Student: An exposed phenylalanine stands out at this site on the Planctomycetota two-component response regulator SA14-24, among prolines and charged side chains.

The target sequence is MSKLVLLCDDELPILRAVEFKLKKVGFSVKIAQNGEAAWSIIQESVPDLIVSDYQMPVLDGLELAKRVRQNPNTQRVPFILLTGKGFELDHEELRLRLGITRVLSKPFSPRELVEHAMQILQGAPCGDESCTQEVAQTI

The starting minibinder is QKEKDERLKEEVRRRFIRLIRRLRDPEKARRFEKALKKMKGSSDEFLEDAGYLYQLAREYLDRENQ

Here is the predicted structure of the unmutated complex.
């Protein structure tokens, strides 16, 4: 059974580009255009990875992460947060408090995002220069 | 699959053109449109380039609206 990636972003062109590449490497993909739609999908089918934009209508990516971490069925799912230019987030705080696995700044290349997904889901080896140190999620 | 890929590319093109039409600076709009028209190659190459460039255009539009 292939790994399931949930992509959450209100910008469909970005989602379509990433979706296409993820499917080419063998992942299953579901798409949500806002955080509330994403939460509904998560409750129906627990993804193996969540990739979410921070700035989304209805429910933003930070609130989505909080819900994911508060639910026992989803609290350990890896979570990539996408953030816009000029928005300063305390990445260490996000990792420690919400278990955010990686934070990527826009603009990012679709290829770059897929590489992160493969590292997380397939166990990237130590020594990858582009790999940021992951913080173990608090149980 | 080929037909699904072409529909996907067309959807991305349509959305990108819609974004370009919102730009107030006609020179920037022309540059993005030219770049989009020059995008050739496989669906993988097109979506990579269009996905990245779309984000740049979005950033520019956001700055215009500040």
């Amino acid at each position: 059974m292939s790994k399931l990636v949930l992509l959450c972003d209100d910008e469909l062109p970005i989602l379509r580009a990433v979706e296409f590449k993820l499917k080419k490497v063998g992942f299953s993909v579901k798409i949500a255009q806002n955080g509330e739609a994403a939460w509904s999908i998560i409750q129906e089918s627990v993804p193996d990875l969540i990739v979410s934009d921070y700035q989304m209508p209805v429910l933003d990516g930070l609130e989505l992460a909080k819900r994911v971490r508060q639910n026992p069925n989803t609290q350990r799912v890896p979570f990539i947060l996408l953030t816009g230019k000029g928005f300063e987030l305390d990445h260490e705080e996000l990792r420690l408090r919400l278990g955010i696995t990686r934070v990527l700044s826009k603009p990012f290349s679709p290829r770059e995002l897929v590489e992160h997904a493969m590292q997380i889901l397939q166990g990237a080896p130590c020594g990858d220069e582009s790999c940021t140190q992951e913080v173990a999620q608090t149980i | 699959q080929k037909e699904k890929d072409e529909r996907l590319k067309e959807e991305v093109r349509r959305r990108f053109i819609r974004l370009i039409r919102r730009l107030r600076d006609p020179e920037k709009a022309r540059r993005f449109e030219k770049a989009l028209k020059k995008m050739k190659g496989s669906s993988d190459e097109f979506l990579e380039d269009a996905g990245y460039l779309y984000q740049l255009a979005r950033e520019y539009l956001d700055r215009e609206n500040q």

Tutor: That is target Phe20, which the binder's first and third helices both reach. All structures and outcomes here are computed predictions about the interface, not measurements. Each step alters the template, meaning the best design so far.

Student: Binder Ser43, on the third helix, rests against target Phe20. How does binding shift, if at all, with Ser43→Phe?

Tutor: It shifts downward in the prediction. The new ring meets Phe20, but binder Leu8 loses that residue and binder Val12 loses target Arg16. Its bulk may disturb the first helix's fit.

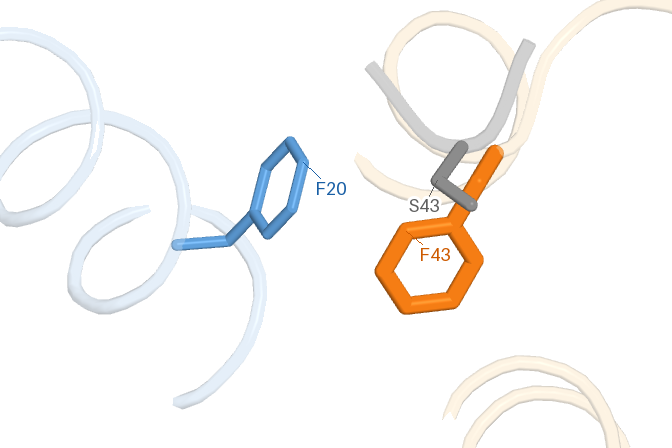
Ser43→Phe beside target Phe20, with the old side chain gray, the new one orange and the target blue. Here and below, any dashes link polar atoms that lie close in one sampled model; the discussion ignores those that don't recur across predictions.

Student: Binder Gly51 grazes target Ile14, Ala17 and Pro110. Does Gly51→Ala do anything to binding?

Tutor: Yes, it strengthens predicted binding and enters the template. The methyl settles against Pro110, probably filling a small gap, and alanine may also steady the helix.

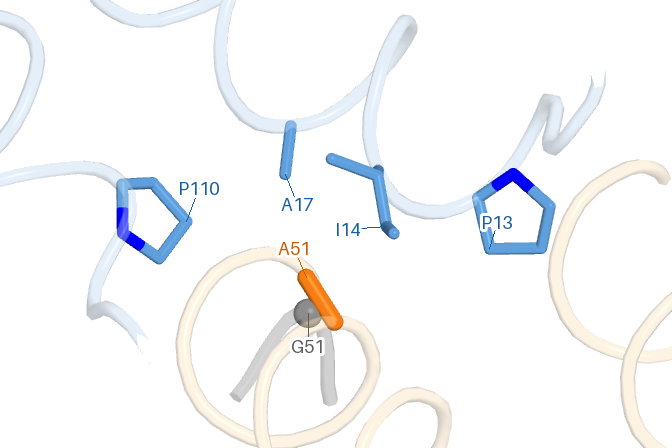
Gly51→Ala among target Pro13, Ile14, Ala17 and Pro110.

Student: Binder Ser43 touches target Phe20, Tyr54 touches target Glu11, Pro13 and Ile14, and Glu59 has no steady partner. Would Ser43→Leu, Tyr54→His and Glu59→Gln help or hurt?

Tutor: They are predicted to help, and all are kept. Leu43 lies on Phe20, His54 hydrogen-bonds to target Glu11 while touching Pro13, and Gln59 bonds to the backbone of target Lys106. Nonpolar cover and hydrogen bonding may both contribute, but the credit can't be divided.

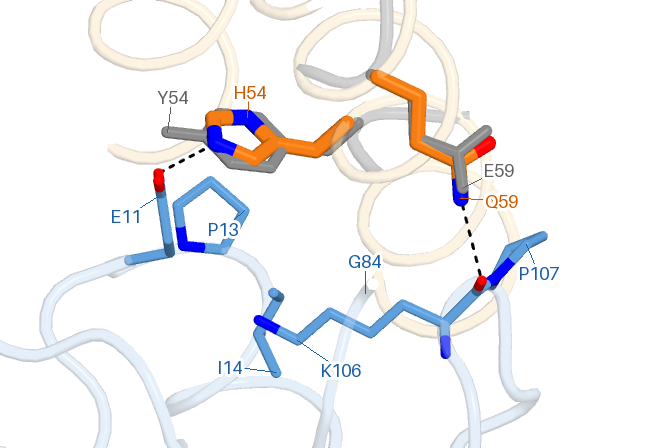
Tyr54→His and Glu59→Gln with target Glu11, Pro13 and Lys106.

Student: Binder Arg15 lies against target Leu12 and Pro13. Asp44 pairs with target Lys21 and Lys24, while Glu48 pairs with Lys21 and bonds to target Arg111's backbone. Should Arg15→Glu with Asp44→His and Glu48→Asp be avoided?

Tutor: Yes, modelled binding drops. Glu15 keeps its packing, but His44 trades the salt bridges for hydrogen bonding to Lys21, and the shorter Asp48 misses Arg111. Either loss could matter.

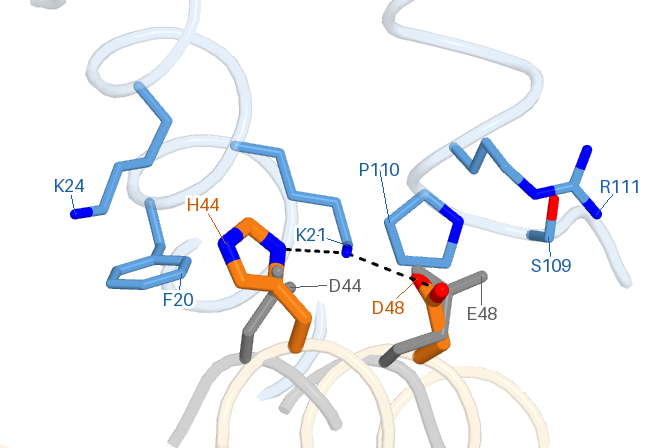
Glu48→Asp and Asp44→His with target Phe20, Lys21, Lys24 and Arg111.

Student: Binder Leu47 sits on target Arg16, Ala17 and Phe20, Tyr52 on target Pro107 and Phe108, and Arg58 pairs with target Glu11. If built, would a variant with Leu47→Lys, Tyr52→Phe and Arg58→Val beat the template?

Tutor: Probably not; it is predicted to fall far short. No reliable bound arrangement emerges, so the added charge near Arg16 and the removal of Glu11's partner are only suspects.

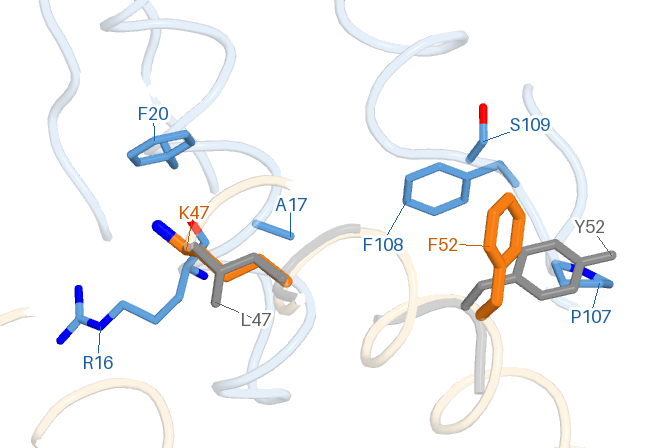
Tyr52→Phe and Leu47→Lys overlaid on the earlier pose, with target Arg16, Phe20, Pro107 and Phe108.

Student: Binder Glu33, on the second helix, has no lasting target contact. How does binding shift with Glu33→Lys?

Tutor: Predicted binding hardly shifts, so the template stands. Lysine finds no partner either.

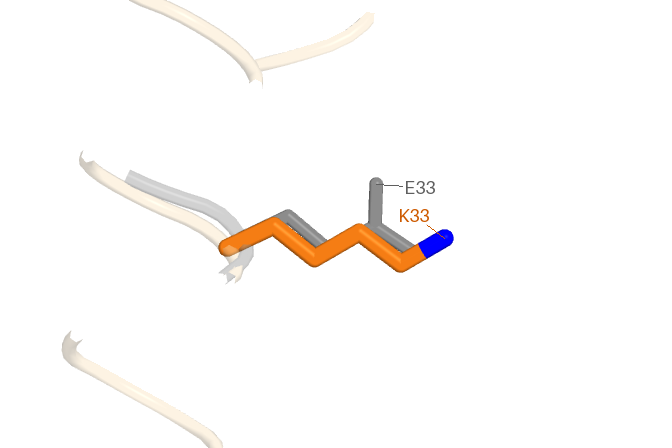
Glu33→Lys, with no target residue nearby.

Student: Binder Gln55 nestles against target Ile14, Pro107 and Phe108, hydrogen-bonding to Phe108's backbone. Does Gln55→Lys do anything?

Tutor: Yes, it greatly weakens computed binding. The binder can't be placed with confidence. Glutamine's neutral amide both donates and accepts hydrogen bonds, and a charged donor probably suits this largely nonpolar spot poorly.

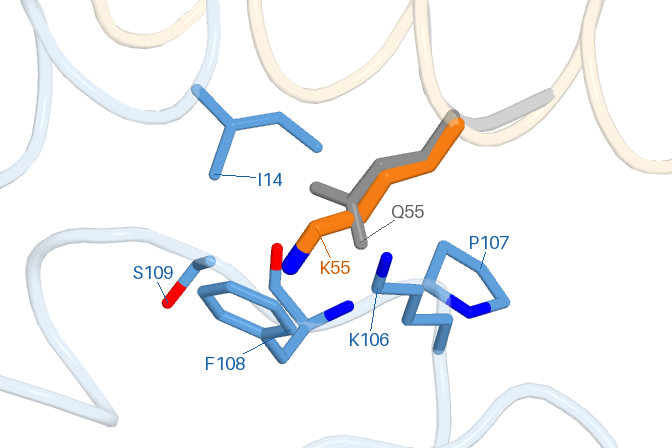
Gln55→Lys overlaid on the earlier pose, with target Ile14, Pro107 and Phe108.

Student: Binder Val12 touches target Pro13, Leu43 covers target Phe20, and Asp44 pairs with target Lys21 and Lys24. Would Val12→Leu, Leu43→Lys and Asp44→Leu help or hurt?

Tutor: Hurt badly, by the prediction. The new side chains still reach Pro13 or Phe20, but position 44 loses its salt bridges. Removing an acid and adding a base near target lysines is a plausible cause.

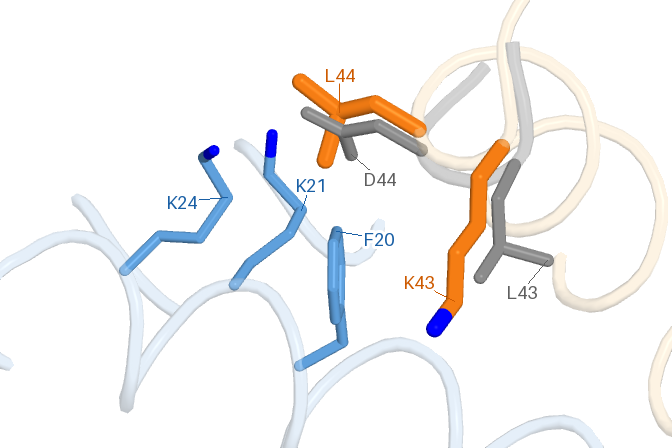
Asp44→Leu and Leu43→Lys with target Phe20, Lys21 and Lys24, the old binder overlaid on the new pose.

Student: Binder Leu8 leans on target Arg16, binder Glu11 on target Leu12, and Gln59 bonds to target Lys106. Should Leu8→Gln with Glu11→Phe and Gln59→Ser be avoided?

Tutor: Yes, expected binding drops steeply. Gln8 and Phe11 only skim their neighbours, Ser59 loses the backbone bond, and binder His54 loses its bond to target Glu11. The damage may be cumulative.

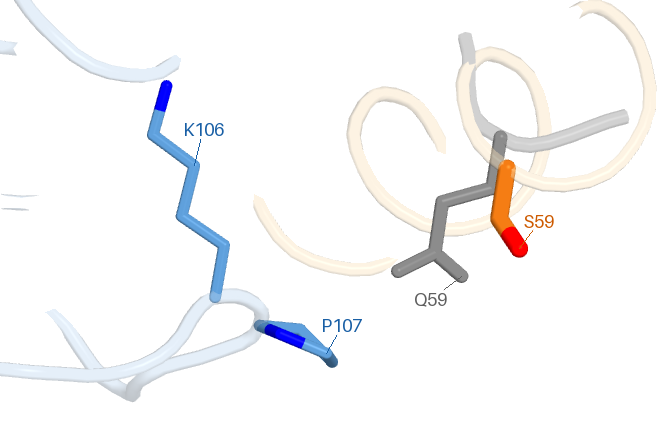
Gln59→Ser beside target Lys106 and Pro107.

Student: With binder Leu8 lying against target Arg16, would Leu8→Glu alone beat the template?

Tutor: Probably not; the prediction puts it far behind. Glu8 does form a salt bridge with Arg16, so the contacts don't explain the drop. Perhaps an exposed ion pair can't repay the loss of leucine's nonpolar packing.

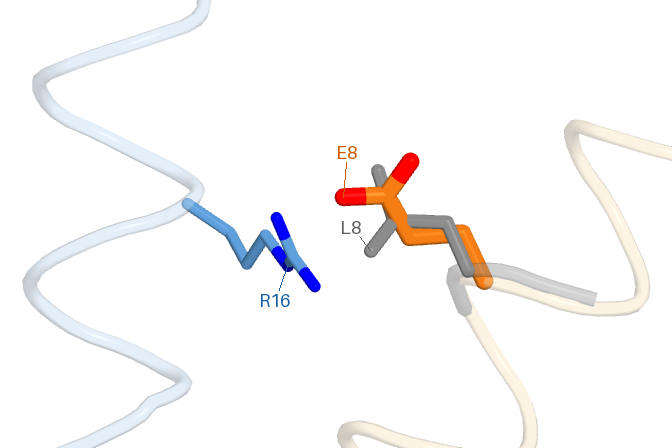
Leu8→Glu beside target Arg16.

Student: Binder Ser42 sits in a loop without a steady target partner. Does binding shift with Ser42→Asp?

Tutor: Not appreciably in the model, and serine stays. Aspartate also remains out of contact.

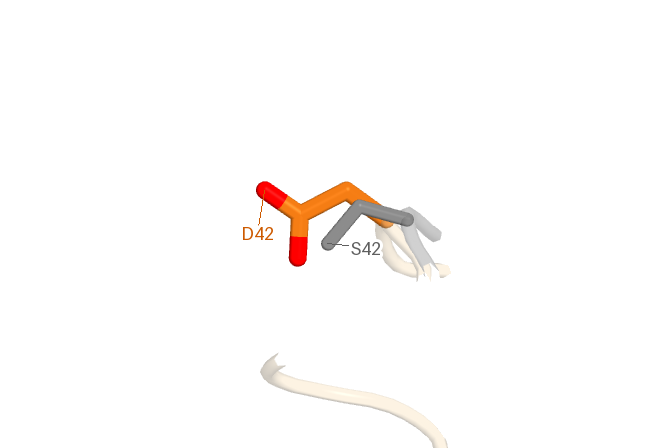
Ser42→Asp, with no target residue nearby.

Student: Binder Leu8 touches target Arg16, while His54 and Arg58 hold target Glu11. Do Leu8→Trp, His54→Glu and Arg58→Asn do anything?

Tutor: Yes, they weaken predicted binding sharply. Trp8 reaches target Arg16 and Phe20, but the binder shifts, its bonds to Glu11 vanish, and its first helix loses packing against target Leu12 and Pro13. Glu54 may be repelled by the target's acid.

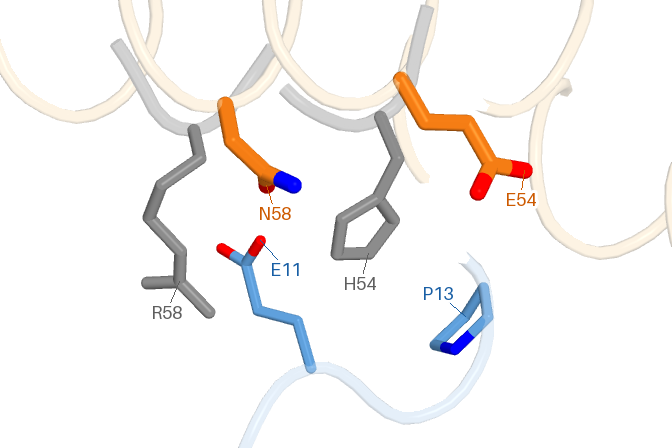
His54→Glu and Arg58→Asn with target Glu11 and Pro13.

Student: Binder Leu8, Val12 and Ala51 meet target Arg16, Pro13 and Pro110, respectively. Would Leu8→Glu, Val12→Gly and Ala51→Gln help or hurt?

Tutor: They are predicted to hurt severely, leaving no trustworthy pose. Glu8 is already costly alone. Glycine may also loosen the helix, and glutamine may not fit alanine's space.

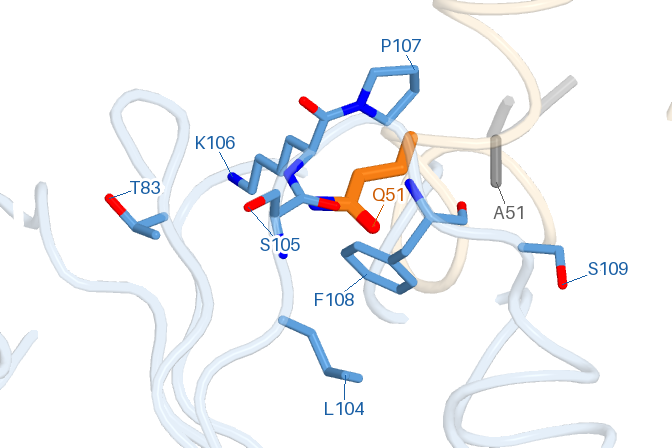
Ala51→Gln overlaid on the earlier pose, with target Lys106, Pro107 and Phe108.

Student: Binder Leu43 and Leu47 share target Phe20, and Glu48 meets target Lys21, Pro110 and Arg111. Should Leu43→Val with Leu47→Tyr and Glu48→Phe be avoided?

Tutor: Yes, computed binding plunges. The placement is too uncertain to read contacts from, though the added rings might crowd this face of the helix.

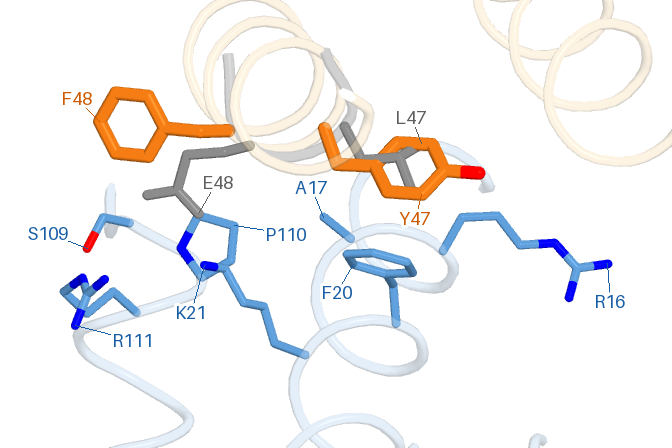
Glu48→Phe and Leu47→Tyr with target Phe20, Lys21, Pro110 and Arg111.

Student: Binder Leu8 and Leu47 both touch target Arg16, and His54 bonds to target Glu11. Would a variant with Leu8→Tyr, Leu47→Lys and His54→Phe beat the template?

Tutor: Probably not; it is expected to fall far short. Tyr8 keeps Arg16, but Lys47 loses it, possibly through charge repulsion, and Phe54 cannot hydrogen-bond to Glu11. First-helix packing on target Leu12 and Pro13 also recedes.

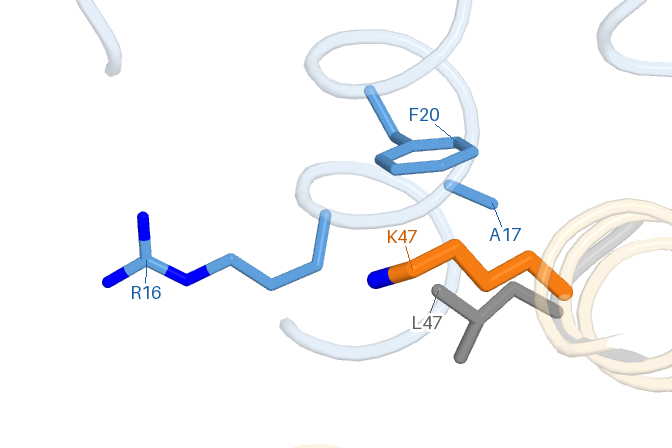
Leu47→Lys with target Arg16, Ala17 and Phe20, the old binder overlaid on the new pose.

Student: Binder Glu48 pairs with target Lys21 and bonds to target Arg111's backbone. How does binding shift with Glu48→Asn?

Tutor: Predicted binding stays about level, and glutamate remains. Asparagine gives up the salt bridge but keeps the backbone bond. The earlier Asp48 does the reverse in a losing combination, hinting that this bond matters more than charge.

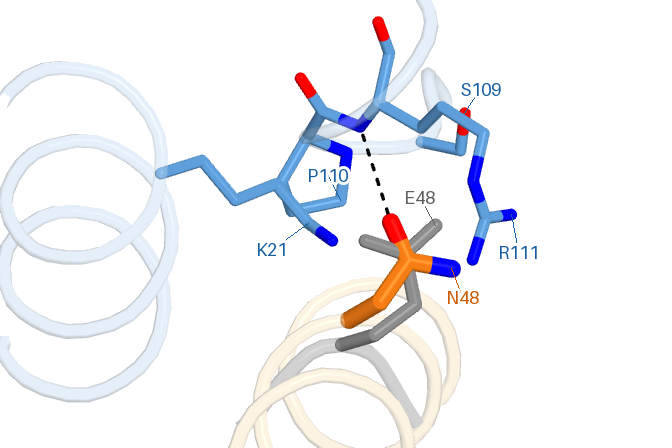
Glu48→Asn with target Lys21, Pro110 and Arg111.

Student: Binder Arg15 rests on target Leu12 and Pro13, while binder Glu10 and Phe16 have no steady target contact. Do Glu10→Asp, Arg15→Lys and Phe16→Thr do anything?

Tutor: Yes, they strengthen modelled binding, and all join the template. Lys15 keeps arginine's partners and Thr16 merely brushes Pro13, so the contacts leave the gain unexplained.

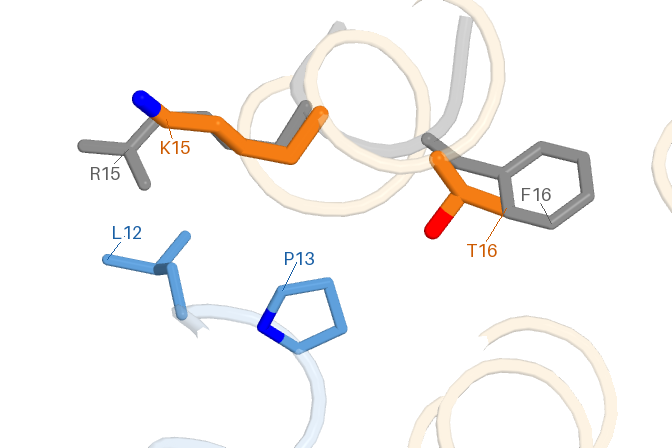
Arg15→Lys and Phe16→Thr with target Leu12 and Pro13.

Student: Binder Ala51 now lightly touches target Pro13, Ile14, Ala17 and Pro110. Would Ala51→Gly help or hurt?

Tutor: Hurt, the prediction says. Glycine grazes only Pro13 and Ile14, and binder Glu48 loses its bond to target Arg111. The methyl seems to help seat the helix.

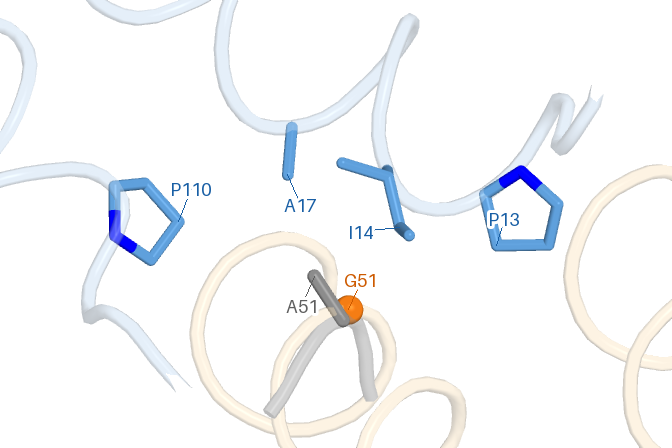
Ala51→Gly among target Pro13, Ile14, Ala17 and Pro110.

Student: Binder Leu23, in a loop, makes no lasting target contact. Should Leu23→Ile be avoided?

Tutor: Not necessarily; it is predicted to be neutral, though it isn't carried forward. Isoleucine likewise stays off the target.

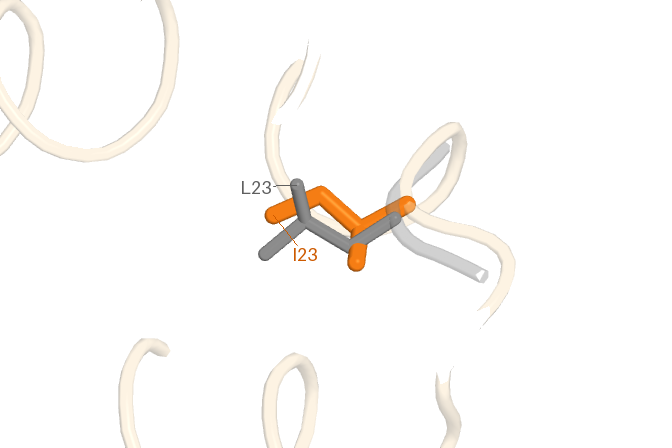
Leu23→Ile, with no target residue nearby.

Student: Which design comes out best overall?

Tutor: The one carrying Glu10→Asp, Arg15→Lys, Phe16→Thr, Ser43→Leu, Gly51→Ala, Tyr54→His and Glu59→Gln. Its predicted binding is far better than the starting design's, and its interface is confidently modelled.

Its sequence is QKEKDERLKDEVRRKTIRLIRRLRDPEKARRFEKALKKMKGSLDEFLEDAAYLHQLARQYLDRENQ

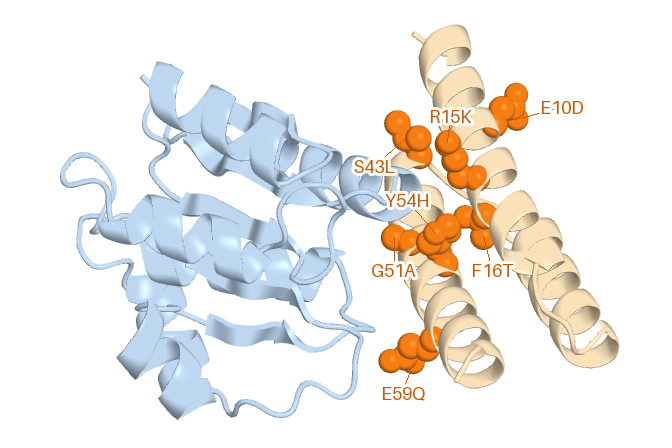
The final complex, with the target pale blue, the binder pale orange and side chains that differ from the start as orange spheres.

Student: What does this target want from a binder?

Tutor: The predictions favor a third helix with compact nonpolar packing and well-placed polar groups. Binder Leu43 and Leu47 cover target Phe20, alanine outperforms glycine at 51, and Tyr52 and Leu56 lie against target Pro107. Binder Gln55, Gln59 and either glutamate or asparagine at 48 hydrogen-bond to the target's backbone. Binder Asp44 answers target Lys21 and Lys24, while His54 and Arg58 hold target Glu11. On the first helix, Leu8, Val12 and Lys15 cover the patch of target Leu12, Pro13 and Arg16.

Single substitutions argue against glutamate at binder position 8, phenylalanine at 43 and lysine at 55. Less certainly, because the evidence comes from combinations, the predictions disfavor lysine at 43 or 47, bulk at 51, losing the acid at 44, and removing the partners of target Glu11.